# Minibinder variants against a WGR domain-containing protein

The target is a WGR domain-containing protein from Pseudomonadota.

Target sequence, which may be one domain of the protein: MMTHAAYLEARDPARNIYRAYCIDYGQDLFDNWIVEVTYGRIGSKGRTLIVVVNDEEEALKEVQKFLQRRQSAMKRIGVSYEARKAFETDE

Starting minibinder: NPDIPYVLYRNGRPWDQVYASSERLLRAAIASIERFSGLTFTPQEVTSAELERSEELIQEALDKEGEEQ

Computed backbone of the complex, before any changes:
């Protein structure tokens, strides 16, 4: 069962930047604790990064590390990642 | 132990990135990625500068794939 932790987007149309960053954590089919990050262009399949950890506590620590790395990465590309809802639209 | 950055290469090109604080965690992460993707990768420990460069290359490749989808 995977728990959704965060969905972030970075957009800079002038530089054709439309990036999504989705973080989930939970247990896989073999009961391993994992952190799963799906990233790429908004609206595309992208790539999935998986980190295997020992337990739920370690999974949550990894989620925070990924979030911190996203904040640091904005210095590199000049645009920040902002939290969004993954596939829902506010009305 | 500090997190050490690795780039996962496929066909000589950067495909993805992993952070690991131990050899055991590195191997576990690679095994998971290989299992889910059906692909195989060669990990290489990198400097911060190399990691940043590889991220740019990976994101550029994903941007191109996304435009085709």
């Amino acid at each position: 069962m995977m728990t959704h932790a965060a969905y972030l987007e970075a957009r800079d149309p002038a530089r054709n930047i439309y990036r999504a960053y989705c973080i989930d954590y939970g247990q896989d089919l073999f009961d391993n604790w994992i952190v799963e990050v799906t990233y790429g262009r908004i609206g595309s399949k992208g790539r999935t990064l998986i980190v295997v950890v020992n337990d739920e506590e370690e999974a949550l620590k990894e989620v925070q590390k990924f979030l911190q790395r996203r904040q640091s990465a904005m210095k590199r590309i000049g645009v920040s990642y902002e939290a969004r809802k993954a596939f829902e639209t506010d009305e | 132990n500090p997190d050490i950055p690795y780039v996962l290469y496929r066909n000589g090109r950067p495909w993805d990135q992993v952070y690991a604080s131990s050899e055991r965690l590195l191997r576990a992460a690679i095994a998971s990625i290989e299992r889910f993707s059906g692909l195989t990768f060669t990990p290489q420990e990198v400097t911060s500068a190399e990691l940043e460069r590889s991220e740019e290359l990976i994101q550029e490749a994903l941007d191109k794939e996304g435009e085709e989808q």

Every structure and binding outcome here comes from computational prediction, not from measurement.

## The binder's tail and helices

The first candidate changes glutamine 69 to histidine at the binder's C-terminal tip, and predicted binding is about the same. Neither version can be placed on the target with confidence, so there are no reliable contacts to compare. The starting design remains the template, the best design so far and the one on which each new candidate is built.

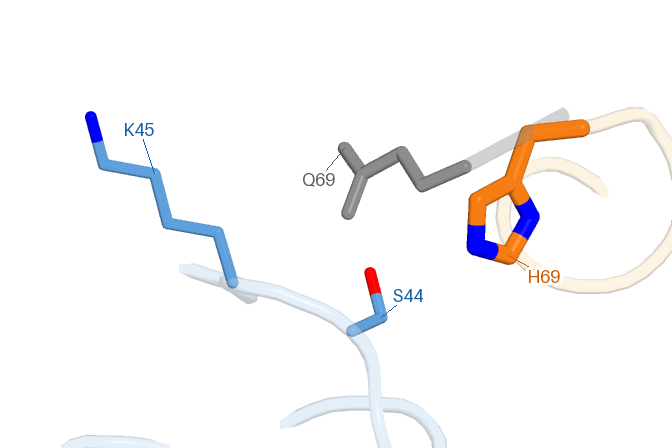
Glutamine 69 to histidine near target Ser44 and Lys45, with the old side chain in gray, the new one in orange and target residues in blue. Throughout, dashed lines are the polar contacts of just the one model drawn; the discussion ignores those that don't recur across predictions.

The next candidate edits the binder's second helix: glutamate 52 to glutamine, isoleucine 58 to threonine and aspartate 63 to serine. The modelled interaction gets weaker. The set removes negative charge and hydrophobic bulk, either of which could matter, but the binder's placement is too uncertain to say.

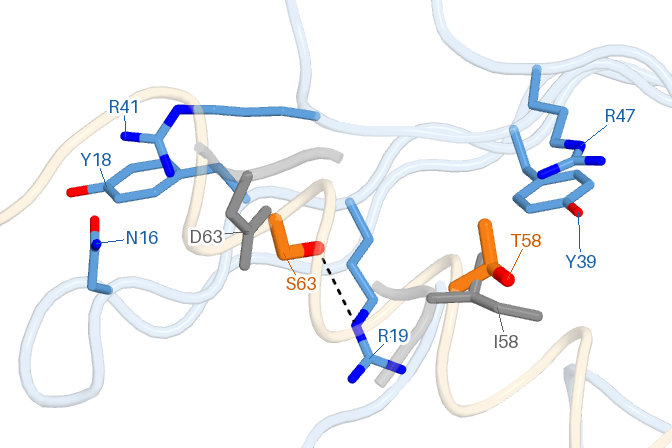
Aspartate 63 to serine and isoleucine 58 to threonine, with target Asn16, Arg19, Tyr39 and Arg47.

On the same helix, isoleucine 58 to leucine, leucine 62 to glutamate and glutamate 65 to aspartate are together predicted to be damaging. There is again no dependable model of the complex, so contacts cannot explain the result.

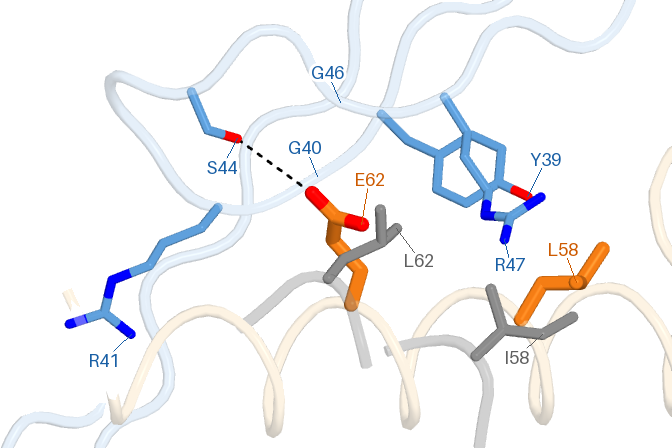
Leucine 62 to glutamate and isoleucine 58 to leucine, with target Tyr39, Gly40, Ser44 and Arg47.

With phenylalanine 36 to lysine, in the binder's first helix, predicted binding is stronger. The binder now takes a well-defined position, and Lys36 forms a salt bridge with target Glu36. A flexible, positive side chain probably suits this acidic neighbour better than an aromatic ring does. This candidate becomes the template.

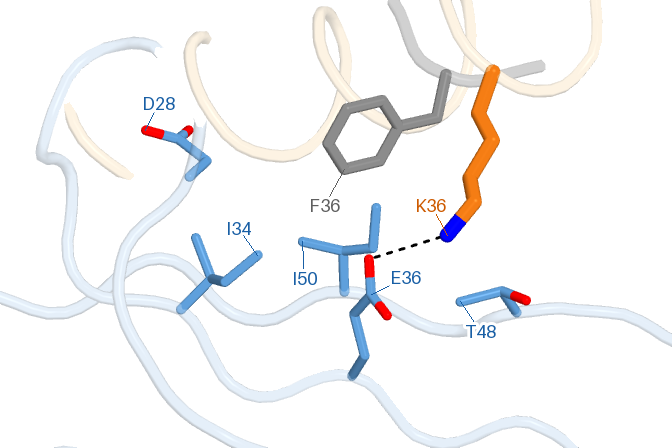
Phenylalanine 36 to lysine among target Asp28, Ile34, Glu36, Thr48 and Ile50.

## The second strand and its surroundings

Changing glutamine 17 to glycine in the binder's second strand weakens the modelled interaction. Gln17 only brushes target Leu49 and Ile50 in the template, yet without it the complex is no longer predicted with confidence. Glycine is a poor strand former and may loosen the backbone that faces the target.

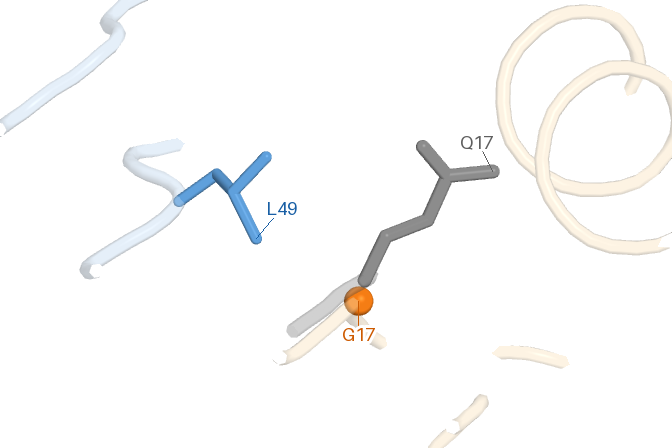
Glutamine 17 to glycine beside target Leu49.

Aspartate 16 to glutamate in that strand, paired with leucine 62 to phenylalanine in the second helix, is predicted to be damaging. In the template, Asp16 hydrogen bonds to target Tyr39, and Leu62 rests against target Tyr39, Gly40 and Arg47. After the edits, the binder's position becomes uncertain. Both replacements are larger and may crowd this patch, though their effects cannot be separated.

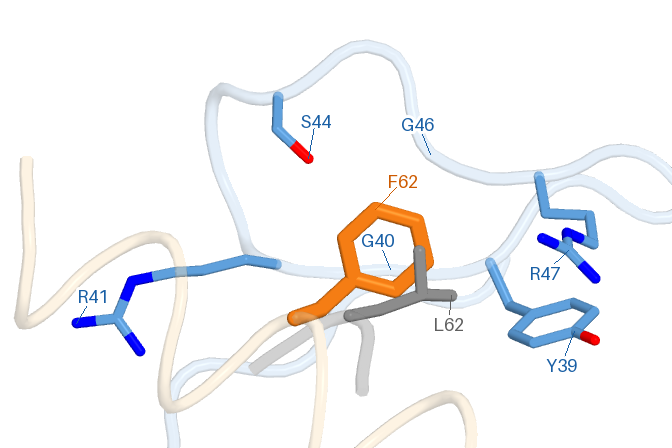
Leucine 62 to phenylalanine, with target Tyr39, Gly40, Arg41 and Arg47.

Predicted binding is weaker when tryptophan 15 to tyrosine, in the strand, accompanies isoleucine 33 to glycine, in the first helix. Tyr15 keeps the tryptophan's packing and backbone hydrogen bond to target Arg47, whereas Gly33 gives up the isoleucine's contact with target Ile50. Nearby packing shifts too: binder Val18 gains target Leu49, but binder Tyr19 and Leu25 lose hydrophobic contacts. The glycine is the likelier cause, as it both removes a side chain and tends to destabilize helices.

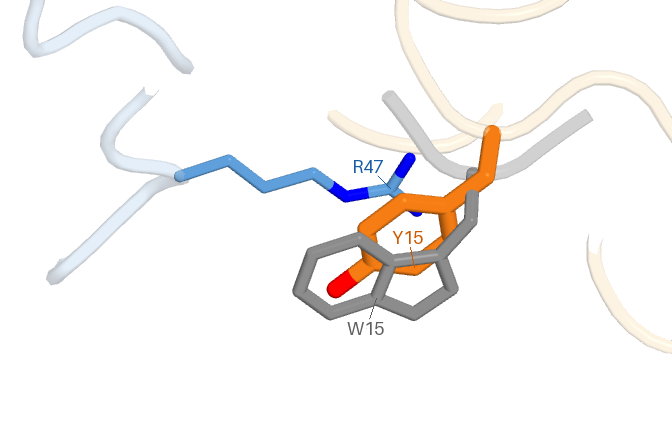
Tryptophan 15 to tyrosine beside target Arg47.

The next candidate combines aspartate 3 to leucine, in the N-terminal loop, with alanine 28 to glutamine, in the first helix, and is predicted to be advantageous. Asp3 has a salt bridge to target Lys65 but also sits near the like charge of target Glu62. Leu3 instead lies against target Val51, Val53 and Glu62. Gln28 trades the alanine's contact with target Val52 for a hydrogen bond to target Asn32.

Binder Tyr19 also gains a backbone hydrogen bond with target Val52, while the binder's Lys36 salt bridge drops out of this model. Less repulsion and better strand pairing may both contribute. Both edits enter the template.

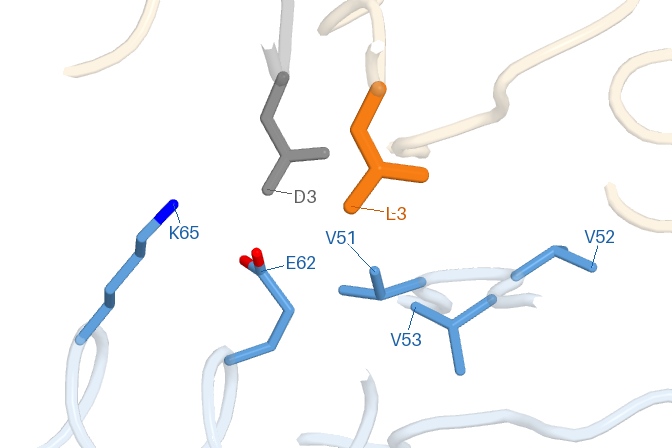
Aspartate 3 to leucine, with target Val51, Val52, Val53, Glu62 and Lys65.

## Helix contacts flanking the strand

Lengthening aspartate 63 to glutamate in the second helix makes the modelled interaction weaker. Glu63 keeps the salt bridge to target Arg19, adds packing against it and hydrogen bonds to the backbone of target Tyr18. These local gains do not explain the outcome, although elsewhere binder Gln28 loses its bond to target Asn32.

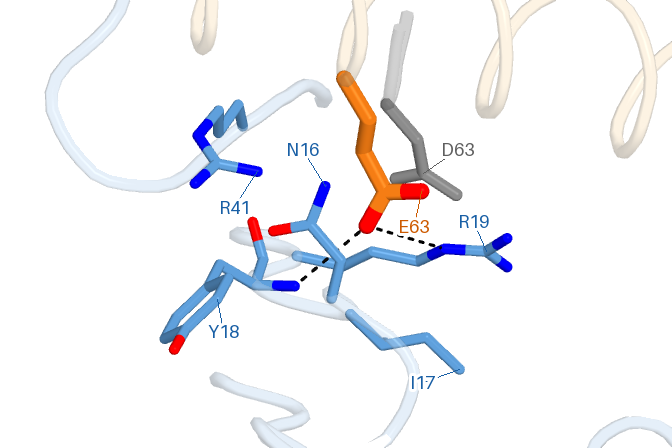
Aspartate 63 to glutamate, with target Asn16, Tyr18, Arg19 and Arg41.

Leucine 25 to isoleucine, in the first helix, is predicted to be damaging. Either side chain touches target Val52, but binder Leu3, Gln28 and Ile33 lose their respective contacts with target Val53, Asn32 and Ile50. Isoleucine branches closer to the backbone, which may alter how the helix sits.

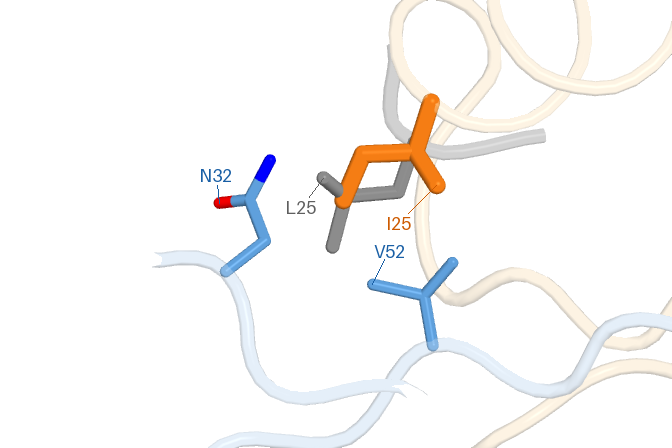
Leucine 25 to isoleucine near target Asn32 and Val52.

When leucine 62 to glutamate is made alone, predicted binding is much stronger. The leucine's packing against target Tyr39, Gly40 and Arg47 gives way to a salt bridge with that arginine and a hydrogen bond to target Ser44. The binder's strand also gains hydrogen bonds, from the Pro14 backbone to target Arg47 and from Asp16 to the backbone of target Thr48.

An acid plausibly suits this basic, polar patch, and Glu62 joins the template. The same edit is part of an earlier set with weaker predicted binding, so a group's outcome need not hold for each member on another template.

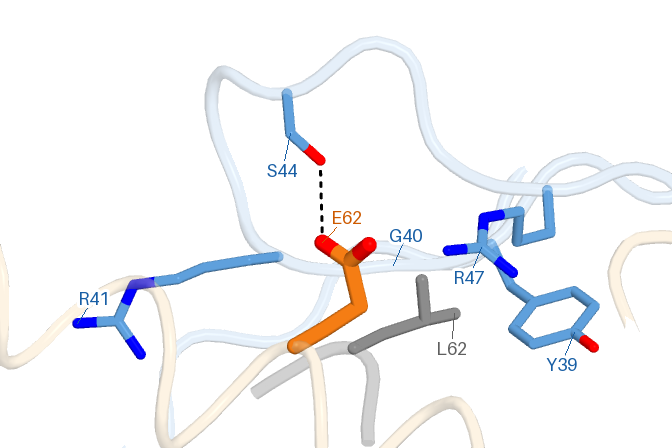
Leucine 62 to glutamate, with target Tyr39, Gly40, Arg41, Ser44 and Arg47.

## The paired strands and neighbouring side chains

Glutamine 17 to glycine returns alongside glycine 66 to serine in the second helix, and the modelled interaction gets much weaker. Gly17 still pairs with the backbone of target Thr48 and Ile50, but the glutamine's hydrogen bond to target Tyr39 and its packing against target Leu49 are gone. Binder Ile58 also leaves that tyrosine. Ser66 hydrogen bonds to target Arg41, which Gly66 hardly reaches. Given its earlier result alone, the edit at position 17 is the probable cause.

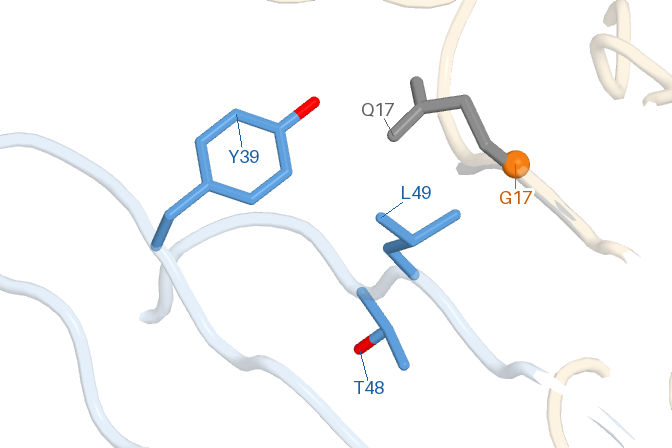
Glutamine 17 to glycine, with target Tyr39, Thr48 and Leu49.

In the first helix, glutamine 28 to phenylalanine is predicted to be severely damaging. Gln28 lies against target Phe30 and hydrogen bonds to target Asn32. The new ring instead meets target Asp28 and Asn32, polar residues to which it can offer no such bond. The loss may spread to the strand, since binder Pro14 and Asp16 also lose their hydrogen bonds to the target.

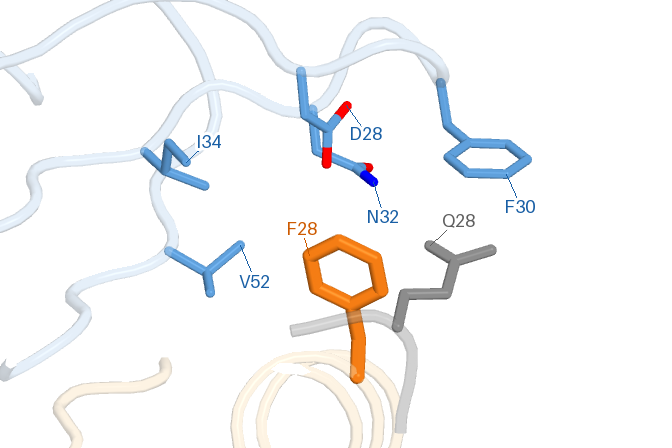
Glutamine 28 to phenylalanine among target Asp28, Phe30, Asn32, Ile34 and Val52.

Aspartate 16 to threonine with leucine 25 to tryptophan is predicted to be tolerated, and the template stays as it is. Thr16 preserves the aspartate's contacts with target Thr48 and adds a hydrogen bond to target Tyr39, while Trp25 takes over the packing against target Val52. Binder Gln17, however, loses its hydrogen bonds to target Tyr39 and Thr48, so gains and losses may cancel.

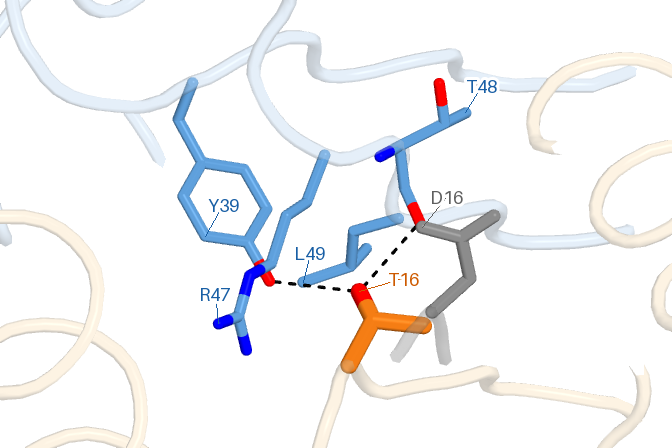
Aspartate 16 to threonine, with target Tyr39, Arg47, Thr48 and Leu49.

Combining glutamine 17 to methionine with lysine 36 to tyrosine gives much weaker predicted binding. Met17 touches target Tyr39 without hydrogen bonding to it, and keeps backbone pairing with target Ile50 but not Thr48. Tyr36 rests on target Leu29, whereas Lys36 in this template has its salt bridge to target Glu36. Each edit swaps a specific polar interaction for packing, and either could account for the drop.

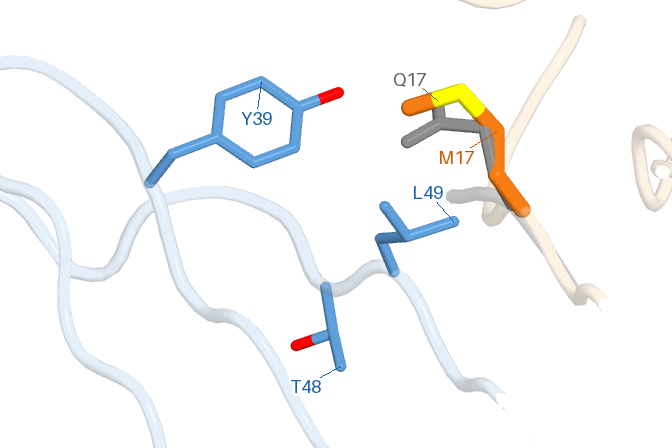
Glutamine 17 to methionine near target Tyr39, Thr48 and Leu49.

## Charged patches and the strand between them

Another candidate carries proline 14 to leucine in the strand, plus glutamate 55 to arginine and isoleucine 58 to leucine in the second helix. The modelled interaction gets far weaker. Leu14 lacks the proline's backbone hydrogen bond to target Arg47, and Leu58 keeps contact with that arginine but loses target Tyr39. Arg55 still touches the tyrosine, but places a positive charge beside target Arg70, the former salt-bridge partner of Glu55. Repulsion is a likely contributor, though it is not tested alone.

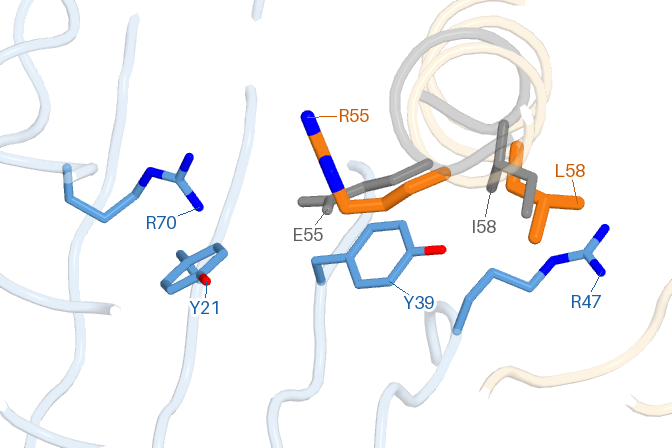
Glutamate 55 to arginine and isoleucine 58 to leucine, with target Tyr21, Tyr39, Arg47 and Arg70.

Aspartate 16 to glycine, serine 32 to arginine and glutamate 62 to leucine are together predicted to be advantageous. In the first helix, Ser32 only grazes target Asp28, Leu29 and Phe30. Arg32 extends along target Met2, Ile34 and Ile50 and forms a salt bridge with target Glu36. Its binder neighbours Ala29 and Ile33 gain packing against target Ile50 and Thr48, respectively.

Meanwhile Gly16 nearly loses touch with target Thr48, and Leu62 lies against target Arg47 without the glutamate's polar bonds. The arginine may outweigh these losses, but no candidate isolates it. All three edits pass into the template, restoring the original leucine at position 62.

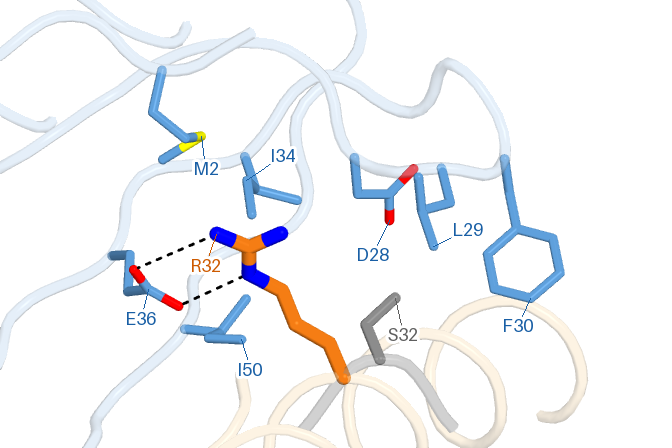
Serine 32 to arginine among target Met2, Asp28, Leu29, Phe30, Ile34, Glu36 and Ile50.

With glutamine 17 to isoleucine, predicted binding is much weaker. Ile17 retains packing against target Leu49 and backbone pairing with target Ile50, but loses the hydrogen bonds to target Tyr39 and Thr48. Isoleucine generally suits strands, so the result suggests that glutamine's polar amide matters here beyond strand stability.

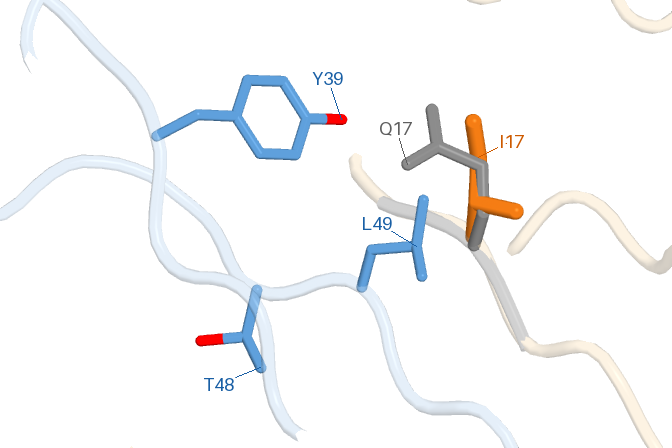
Glutamine 17 to isoleucine, with target Tyr39, Thr48 and Leu49.

Shortening glutamate 52 to aspartate in the second helix leaves the modelled interaction essentially unchanged. Both acids form a salt bridge with target Arg69, so charge appears to matter more than reach. The template keeps Glu52.

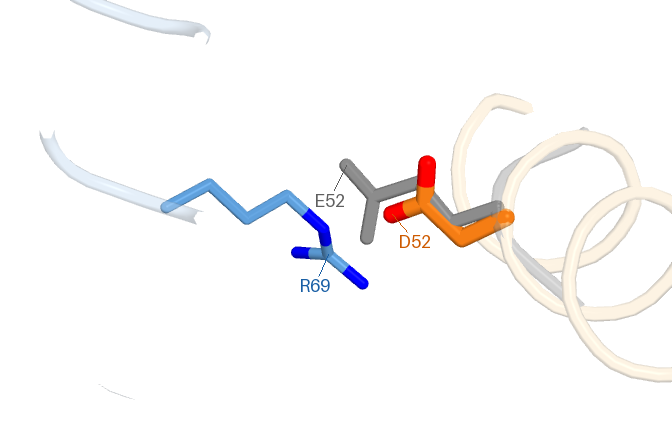
Glutamate 52 to aspartate beside target Arg69.

## The whole interface

The best design overall is the template with Leu3, Gly16, Gln28, Arg32 and Lys36: NPLIPYVLYRNGRPWGQVYASSERLLRQAIARIERKSGLTFTPQEVTSAELERSEELIQEALDKEGEEQ

Its complex is modelled with confidence, and its predicted binding is much stronger than that of the starting design.

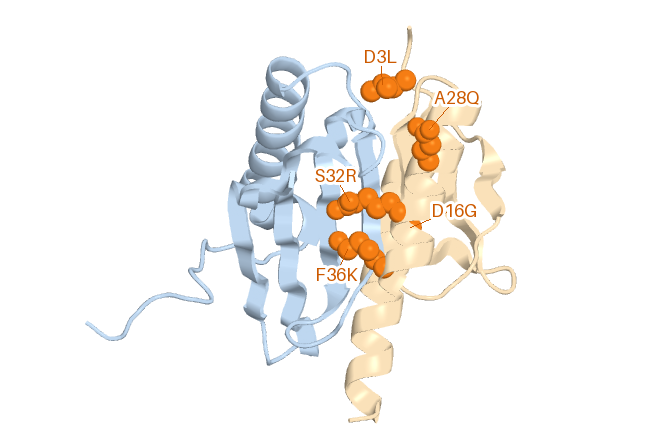
The whole final complex, with the target in pale blue, the binder in pale orange and the side chains that differ from the start as orange spheres.

The predictions favor a binder strand that pairs, through the backbones of Gln17 and Tyr19, with target Thr48, Ile50 and Val52. Glutamine is preferred at position 17, where it reaches target Tyr39 and Leu49. Every candidate with glycine, methionine or isoleucine there has weaker predicted binding. Binder position 16 appears more permissive.

On the first helix, they favor hydrophobic side chains at 25 and 33 against target Val52 and Ile50, a hydrogen-bonding glutamine at 28 for target Asn32, and long positive side chains at 32 and 36 for target Glu36. Leucine at binder position 3 is favored in company with Gln28.

On the second helix, the favored design presents acids to a basic surface: Glu52 to target Arg69, Glu55 to target Arg70, Glu56 to target Arg19 and Arg76, and Asp63 to target Arg19. Binder Ile58 covers target Tyr39 and Arg47. Position 62 meets that arginine with either leucine or glutamate; glutamate is strongly favored in the direct comparison but is untested alongside binder Arg32.

The predictions argue against phenylalanine at binder position 28 or 36, and against even the conservative changes to isoleucine at 25 or glutamate at 63. With less certainty, because the edits come in groups, they also disfavor glycine at 33 and removing or reversing the second helix's negative charges.